Target, a YozE family protein from Lysinibacillus: MTFKKWIQQFINEDSPRGDLAVDVRDDAPFPNSKIYREIYDYLSRVGASELYMQSFYRAWKTYKGEIK

Starting nanobody, numbered sequentially like the target: QVQLQESGGGLVQAGGSLRLSCAASGGTSSIRAMAWFRQAPGKAREFAAGIRWRRGSTDYEDSVKGRFTISRDNAKNTMYLQMNSLKPEDTAVYYCAADKKLRFRELSEEELYTYWGKGTQVTVSS

Structure prediction before any mutation:
Amino acid sequence: MTFKKWIQQFINEDSPRGDLAVDVRDDAPFPNSKIYREIYDYLSRVGASELYMQSFYRAWKTYKGEIK
Amino acid sequence: QVQLQESGGGLVQAGGSLRLSCAASGGTSSIRAMAWFRQAPGKAREFAAGIRWRRGSTDYEDSVKGRFTISRDNAKNTMYLQMNSLKPEDTAVYYCAADKKLRFRELSEEELYTYWGKGTQVTVSS
């Protein structure tokens, strides 16, 4: 399961993770990847805010712990 | 193209309240965020309050937190700003703004808003 697919379960959550999930759903070019650096590089390239980068990092740590 | 029309501005005494409205029309189904910006005389335009259109999550400039409340009515494509406990320093032209591409970014980032209203004057007298 890629991060893009995994984050979708939080789309209705009233939280920074939920905001990230909605933006990922609505962003067709968002990498369908299991690799942190690929997603990080994408978010950096599109100019994601510091708060979104922090939310991504926290969500990634949870994803990594649940999937493996 | 999205068109924005502000209303509800006016003159009010310090401590009073006003409610601003911003009606959106045209191409509105893809709006992702709406916000209020304000420009006081002799100052740069600044963010006051914003709302993510689908989720309804909000953000506020520190100087208005607790006094201003942004809300939306999705059925009417209208955003509101309830302004309470108004102070003379709240005197400004208030602009409604909307964006269709706001993703992974903050509501306060003025340069990302594509559509702007003409502004409505709010004057708070002492």

All structures and binding effects here are model predictions, and experiments might show something different.

## Step 1

How does the starting nanobody, the first template, fare with p.Arg54His in CDR2 and p.Phe104Met in CDR3?

Result: The variant ranks far lower, and the template stays. Arg54 forms a salt bridge with target Asp26, though it lies near the like-charged target Arg25. Phe104 nestles among target Leu20, Val24, Phe30, Leu43, Ala48 and Tyr52, with backbone hydrogen bonds to target Asp23 and Ser49. The variant has no reliable placement, and either substitution could be responsible.

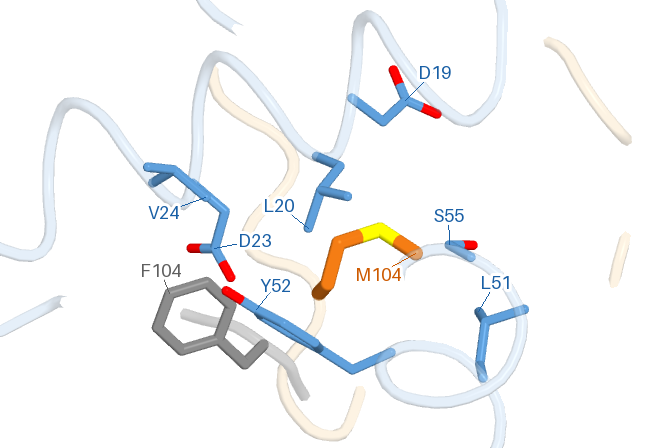
The p.Phe104Met site near target Leu20, Val24 and Tyr52, with the old side chain gray, the new one orange and target residues blue. Dashes in these pictures mark polar contacts in a single prediction; only those that persist from model to model count as bonds in the text.

## Step 2

What does p.Arg103Lys in CDR3 do?

Result: Predicted affinity rises, and this becomes the template. Like arginine, Lys103 rests against target Asp23 and Asp27 and forms a salt bridge with Asp27. It adds a hydrogen bond to the backbone of target Asp26, suggesting that its compact charged tip suits this acidic patch.

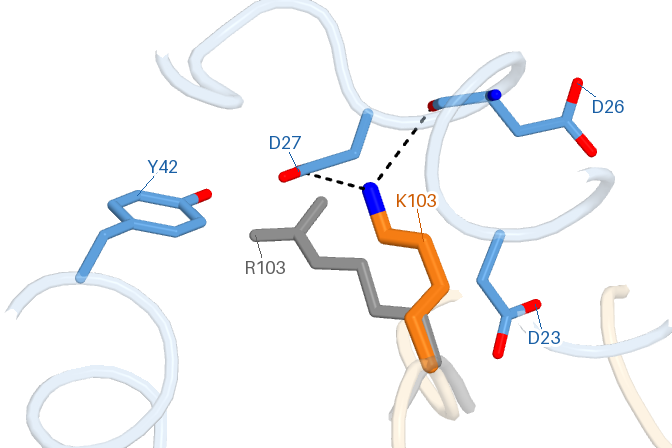
The p.Arg103Lys substitution beside target Asp23, Asp26 and Asp27.

## Step 3

What follows from p.Arg32Lys in CDR1 together with p.Lys100Thr in CDR3?

Result: The pair ranks lower and is dropped. Lys32 keeps the salt bridge to target Asp26 but lacks arginine's packing against it, while neither residue at 100 makes steady contact. The binder also loses the Arg54 bridge to target Asp26 and some packing by Lys103 and Arg105. A looser hold on the acidic patch may explain the drop.

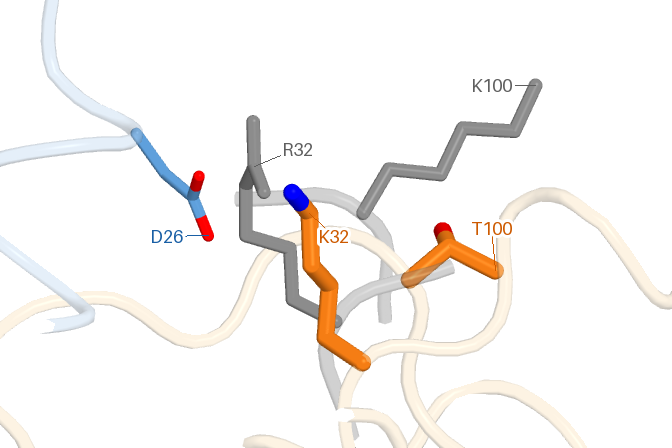
The p.Arg32Lys and p.Lys100Thr substitutions, with target Asp26.

## Step 4

How does p.Arg54Thr in CDR2 compare with the template?

Result: Predicted affinity falls, so Arg54 stays. Threonine removes the like charge near target Arg25, which it only grazes, but gives up the salt bridge to target Asp26. Binder Arg105 also loses its packing against target Ala48. In this template, the bridge appears to outweigh the repulsion.

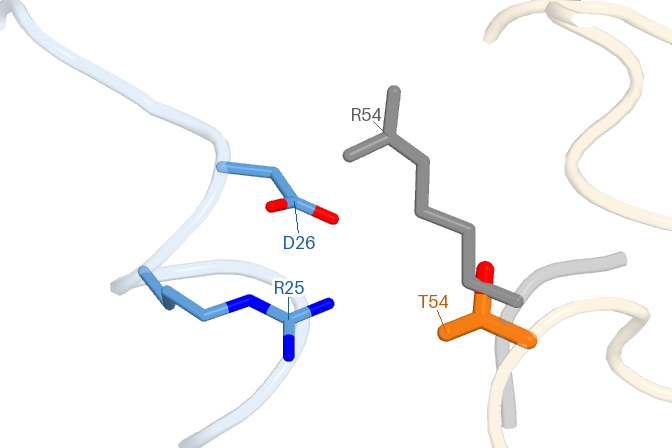
The p.Arg54Thr substitution near target Arg25 and Asp26.

## Step 5

What is the effect of p.Ser57Thr in CDR2?

Result: It ranks lower, and serine is retained. Ser57 hydrogen-bonds to target Asp19, whereas Thr57 merely brushes target Asp14 and Asp19. Binder Arg52 loses its salt bridge to that same Asp19, so the extra methyl group may disturb the polar network there.

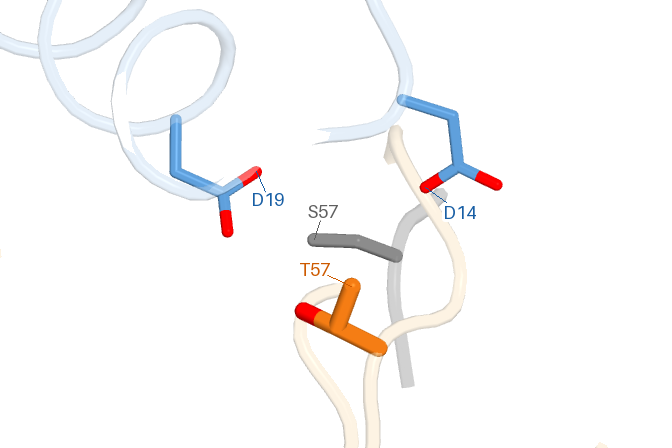
The p.Ser57Thr substitution beside target Asp14 and Asp19.

## Step 6

Where does p.Arg54Gln in CDR2 rank?

Result: Far lower, leaving the template unchanged. Neutral glutamine cannot reproduce arginine's salt bridge with target Asp26, and the complex cannot be modelled with confidence. The contacts do not explain why glutamine fares so much worse than threonine.

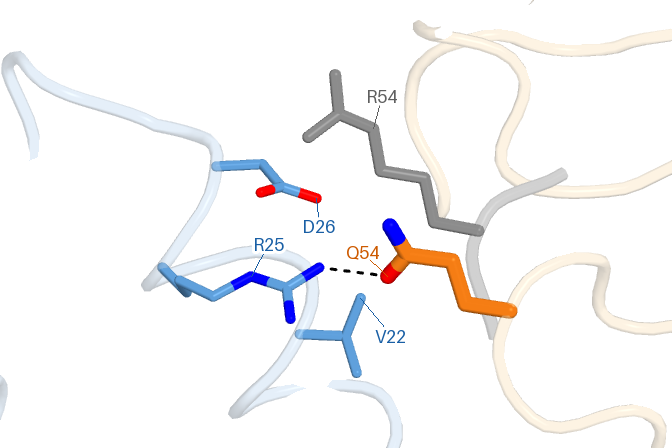
The p.Arg54Gln substitution near target Val22, Arg25 and Asp26.

## Step 7

What happens with p.Arg54Ser in CDR2 plus p.Ser108Tyr in CDR3?

Result: Predicted affinity falls steeply, and neither is kept. Serine removes the charge that pairs with target Asp26, while tyrosine adds bulk where Ser108 has no steady target contact. The variant's placement is uncertain, and the two effects cannot be separated.

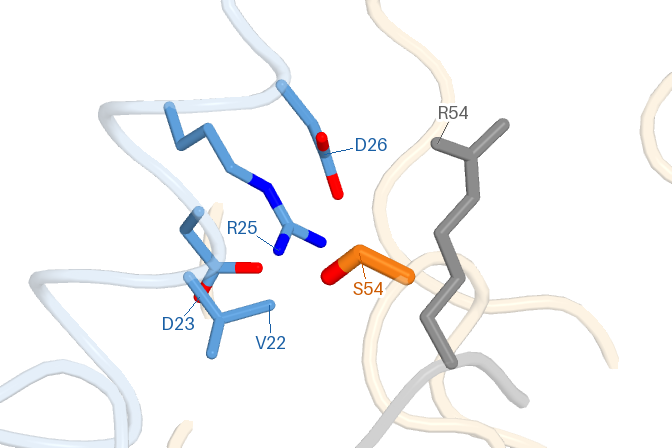
The p.Arg54Ser substitution near target Val22, Asp23, Arg25 and Asp26.

## Step 8

How does the design respond to p.Arg55Lys in CDR2?

Result: It ranks far lower, so Arg55 remains. Arginine forms salt bridges with target Asp14 and Asp19, hydrogen-bonds to the backbone of target Glu13, and lies along Gly18, Asp19 and Val22 in a target helix. Lysine keeps the charge but yields no dependable pose. The site probably needs arginine's broad guanidinium group, which can serve several partners at once.

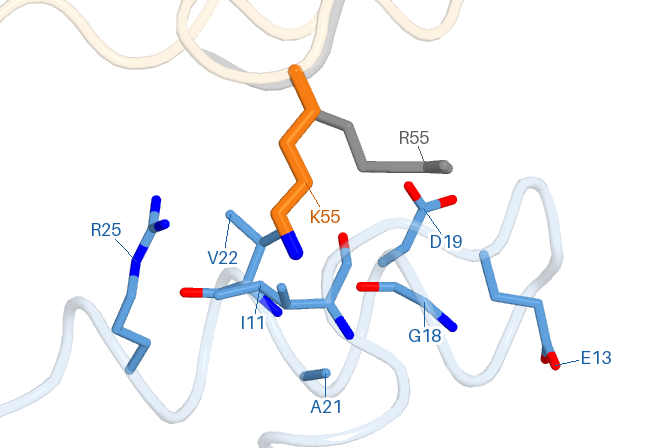
The p.Arg55Lys substitution near target Glu13, Gly18, Asp19 and Val22.

## Step 9

What comes of combining p.Phe104Tyr and p.Arg105Thr in CDR3?

Result: Predicted affinity falls sharply, and the template stands. Tyrosine brings a hydroxyl to the largely hydrophobic pocket that holds Phe104. Threonine shortens Arg105, which lies against target loop residues Gly47 and Ala48 and hydrogen-bonds to the Gly47 backbone. Either could be costly, but no trustworthy pose emerges to show which.

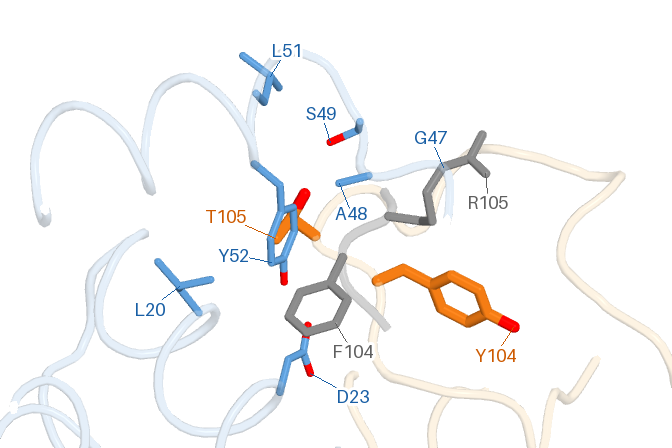
The p.Phe104Tyr and p.Arg105Thr substitutions near target Leu20, Gly47, Ala48 and Tyr52.

## Step 10

How do p.Arg52Ser in CDR2 and p.Phe104Ile in CDR3 fare together?

Result: They rank far lower and are discarded. Arg52 forms a salt bridge with target Asp19 and both packs against and hydrogen-bonds to target Tyr52; serine lacks its charge and reach. Isoleucine puts a smaller, branched side chain in place of the Phe104 ring. Both could weaken the interface, though the variant cannot be placed reliably.

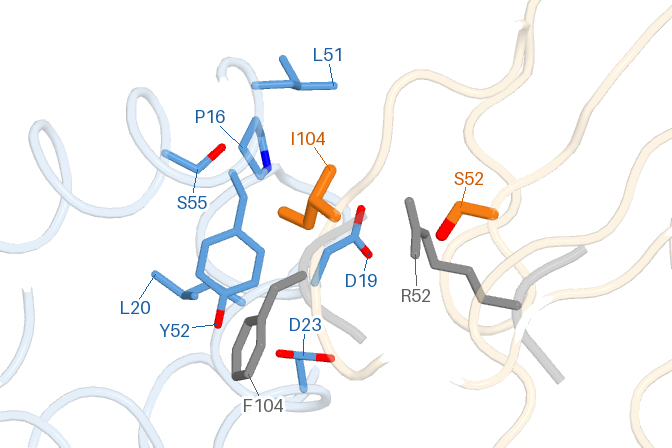
The p.Arg52Ser and p.Phe104Ile substitutions near target Asp19, Leu20 and Tyr52.

## Step 11

What do p.Asp99Ser and p.Lys100Thr in CDR3 do as a pair?

Result: The design ranks higher and becomes the template. Neither position steadily touches the target, before or after. Binder Arg55 gains a hydrogen bond to the backbone of target Ile11, while Arg105 loses packing against target Gly47. The benefit may be indirect, perhaps through loop shape, and cannot be assigned to either substitution.

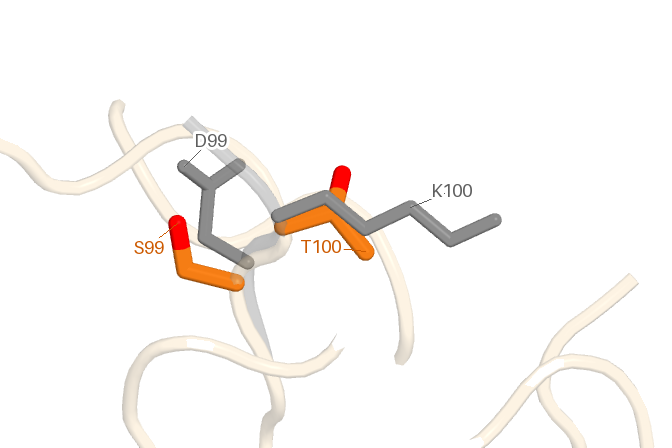
The p.Asp99Ser and p.Lys100Thr substitutions, with no target residue near enough to draw.

## Step 12

What is the outcome of p.Arg54Asp in CDR2?

Result: A large fall in predicted affinity leaves the template in place. Asp54 makes no steady target contact, so the bridge to target Asp26 is gone, and the pose shifts. Binder Arg32 also loses its bridge to Asp26, and binder Arg52 lets go of target Tyr52. Repulsion from the acidic surface is a plausible cause.

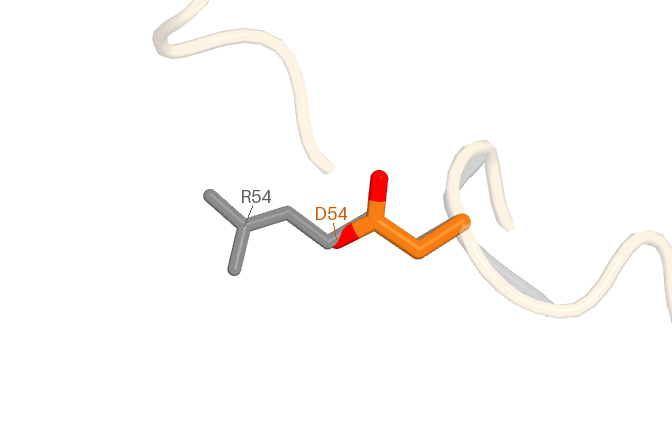
The p.Arg54Asp substitution, with no target residue near enough to draw.

## Step 13

Where do p.Ser99Glu and p.Lys103Ile in CDR3 leave the design?

Result: It ranks far lower, and both are set aside. Isoleucine cannot replace the Lys103 salt bridge to target Asp27, and glutamate restores a negative charge at 99, which has no steady target contact. Losing the bridge may matter, but the pose is uncertain and neither change is isolated.

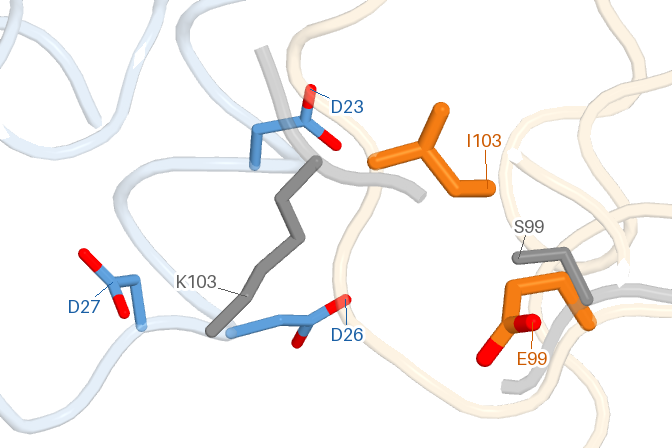
The p.Ser99Glu and p.Lys103Ile substitutions, with target Asp23, Asp26 and Asp27.

## Step 14

What happens when p.Arg54Thr in CDR2 is paired with p.Ser108Tyr in CDR3?

Result: Predicted affinity rises, and both join the template. Thr54 gives up the bridge to target Asp26, removes the like charge near target Arg25, and now packs against target Val22. Tyr108, like serine, makes no steady contact, and binder Arg55 loses its bond to target Ile11. Threonine alone ranks lower in step 4, so its value seems to depend on context: Tyr108, the newer Ser99 and Thr100, or both.

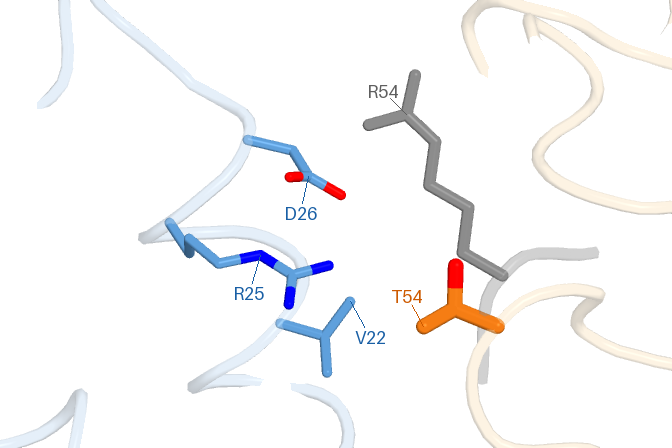
The p.Arg54Thr substitution near target Val22, Arg25 and Asp26.

## Step 15

How does p.Thr114Asp in CDR3 affect the ranking?

Result: The variant ranks higher and is carried forward. Neither residue at 114 makes steady target contact. Binder Arg32 gains a salt bridge to target Asp23, while Arg55 loses packing against target Asp14 and a hydrogen bond to the target Ser15 backbone. The new bridge may help, but the contacts do not show how the substitution brings it about.

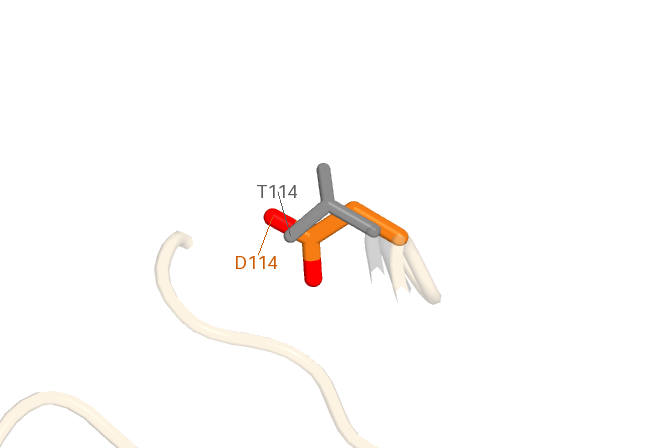
The p.Thr114Asp substitution, with no target residue near enough to draw.

## Step 16

What does p.Lys103Glu in CDR3 bring?

Result: Predicted affinity falls a long way, so lysine stays. Lys103 rests on target Asp23, hydrogen-bonds to the target Asp26 backbone and bridges to target Asp27. Glutamate would face these aspartates with a like charge, which probably explains why no convincing pose is found.

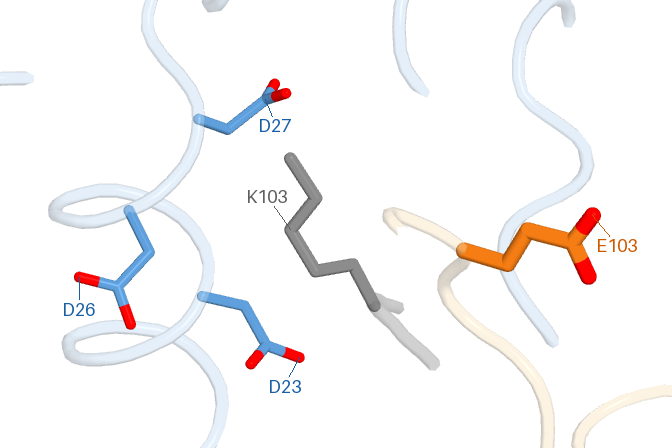
The p.Lys103Glu substitution beside target Asp23, Asp26 and Asp27.

## Step 17

How does p.Phe104Met in CDR3 fare on its own?

Result: It ranks far lower, and Phe104 is kept. The ring fills the pocket lined by target Leu20, Val24, Phe30, Leu43 and Tyr52, whereas the methionine variant cannot be positioned with confidence. Hydrophobicity alone seems insufficient, and the ring's flat, rigid shape probably matters.

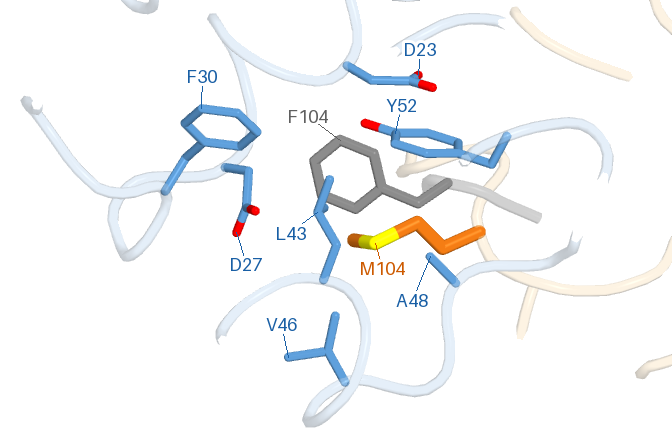
The p.Phe104Met substitution near target Phe30, Leu43, Ala48 and Tyr52.

## Step 18

What follows from p.Arg52Gly in CDR2 with p.Lys103His in CDR3?

Result: The pair ranks far lower, and the template holds. Glycine removes the side chain linking target Asp19 and Tyr52, and mostly neutral histidine is a poor stand-in for lysine opposite target Asp27. No reliable pose remains, and either loss could account for it.

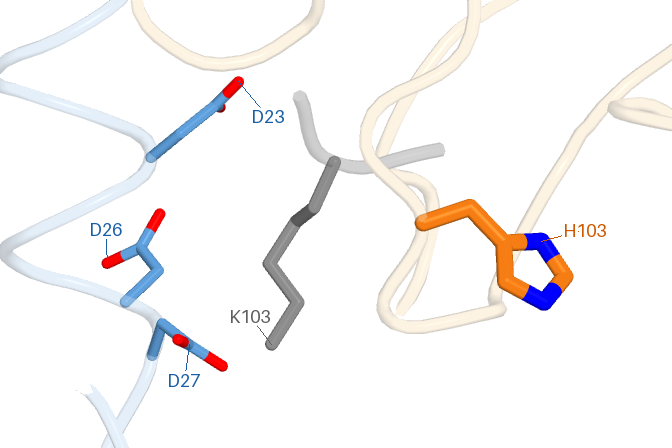
The p.Lys103His substitution beside target Asp23, Asp26 and Asp27.

## Step 19

What do p.Thr54Phe in CDR2 and p.Phe104Thr in CDR3 do together?

Result: Predicted affinity falls heavily, and neither is adopted. A bulky ring replaces the threonine that touches target Val22, while small, polar Thr104 would leave much of the hydrophobic pocket empty. That fits the other results at 104, but the placement is uncertain and Phe54 may contribute.

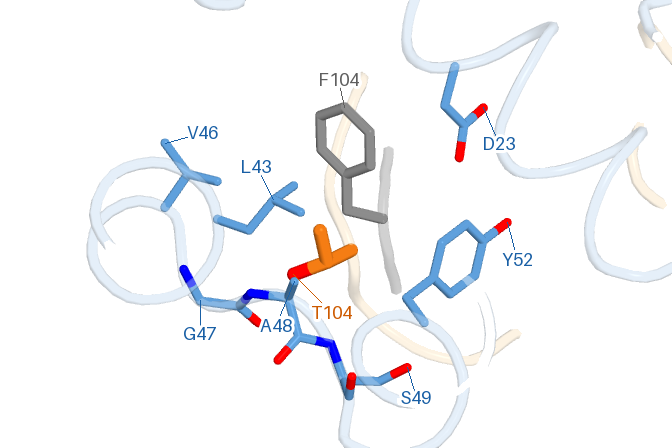
The p.Phe104Thr substitution near target Leu43, Ala48 and Tyr52.

## The final design

The best design is the template from step 15, carrying p.Arg54Thr, p.Asp99Ser, p.Lys100Thr, p.Arg103Lys, p.Ser108Tyr and p.Thr114Asp. It ranks far higher than the start, and its interface is predicted with confidence.

Final sequence: QVQLQESGGGLVQAGGSLRLSCAASGGTSSIRAMAWFRQAPGKAREFAAGIRWTRGSTDYEDSVKGRFTISRDNAKNTMYLQMNSLKPEDTAVYYCAASTKLKFRELYEEELYDYWGKGTQVTVSS

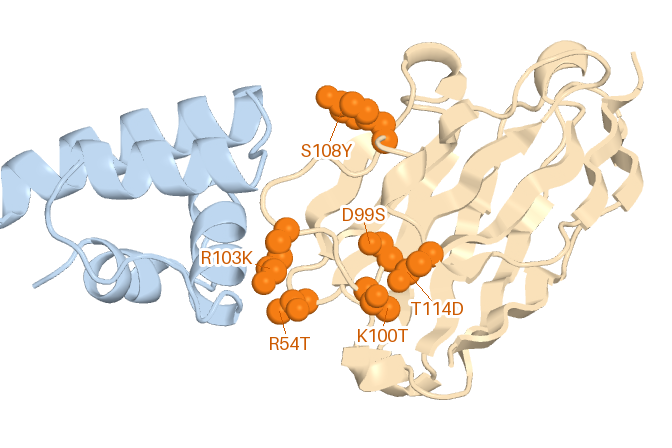
The whole final complex, with the target pale blue, the binder pale orange and side chains that differ from the start as orange spheres.

## What the target wants

The predictions favor a hydrophobic anchor flanked by positive charges. Binder Phe104 fills the pocket formed by target Leu20, Val24, Phe30, Leu43, Ala48 and Tyr52. Every variant replacing it ranks far lower, although only methionine is tested alone. Beside it, binder Arg105 holds target Gly47 and Ala48, and Glu106 hydrogen-bonds to target Ser49.

Each acidic site has its favored partner: binder Arg55 for target Asp14 and Asp19, Lys103 for target Asp27, and Arg32 for target Asp23 and Asp26. Binder Arg52 and the small Ser57 complete the network around target Asp19. Evidence for the arginines at 32, 52 and 105 comes only from paired substitutions.

Threonine at 54, against target Val22, is favored only alongside Ser99, Thr100 and Tyr108. These residues and Asp114 make no steady target contact, so any contribution is probably indirect. The predictions argue against acidic side chains at 54 or 103, against losing Phe104, and against assuming that similar residues are interchangeable, as lysine at 55 and threonine at 57 show.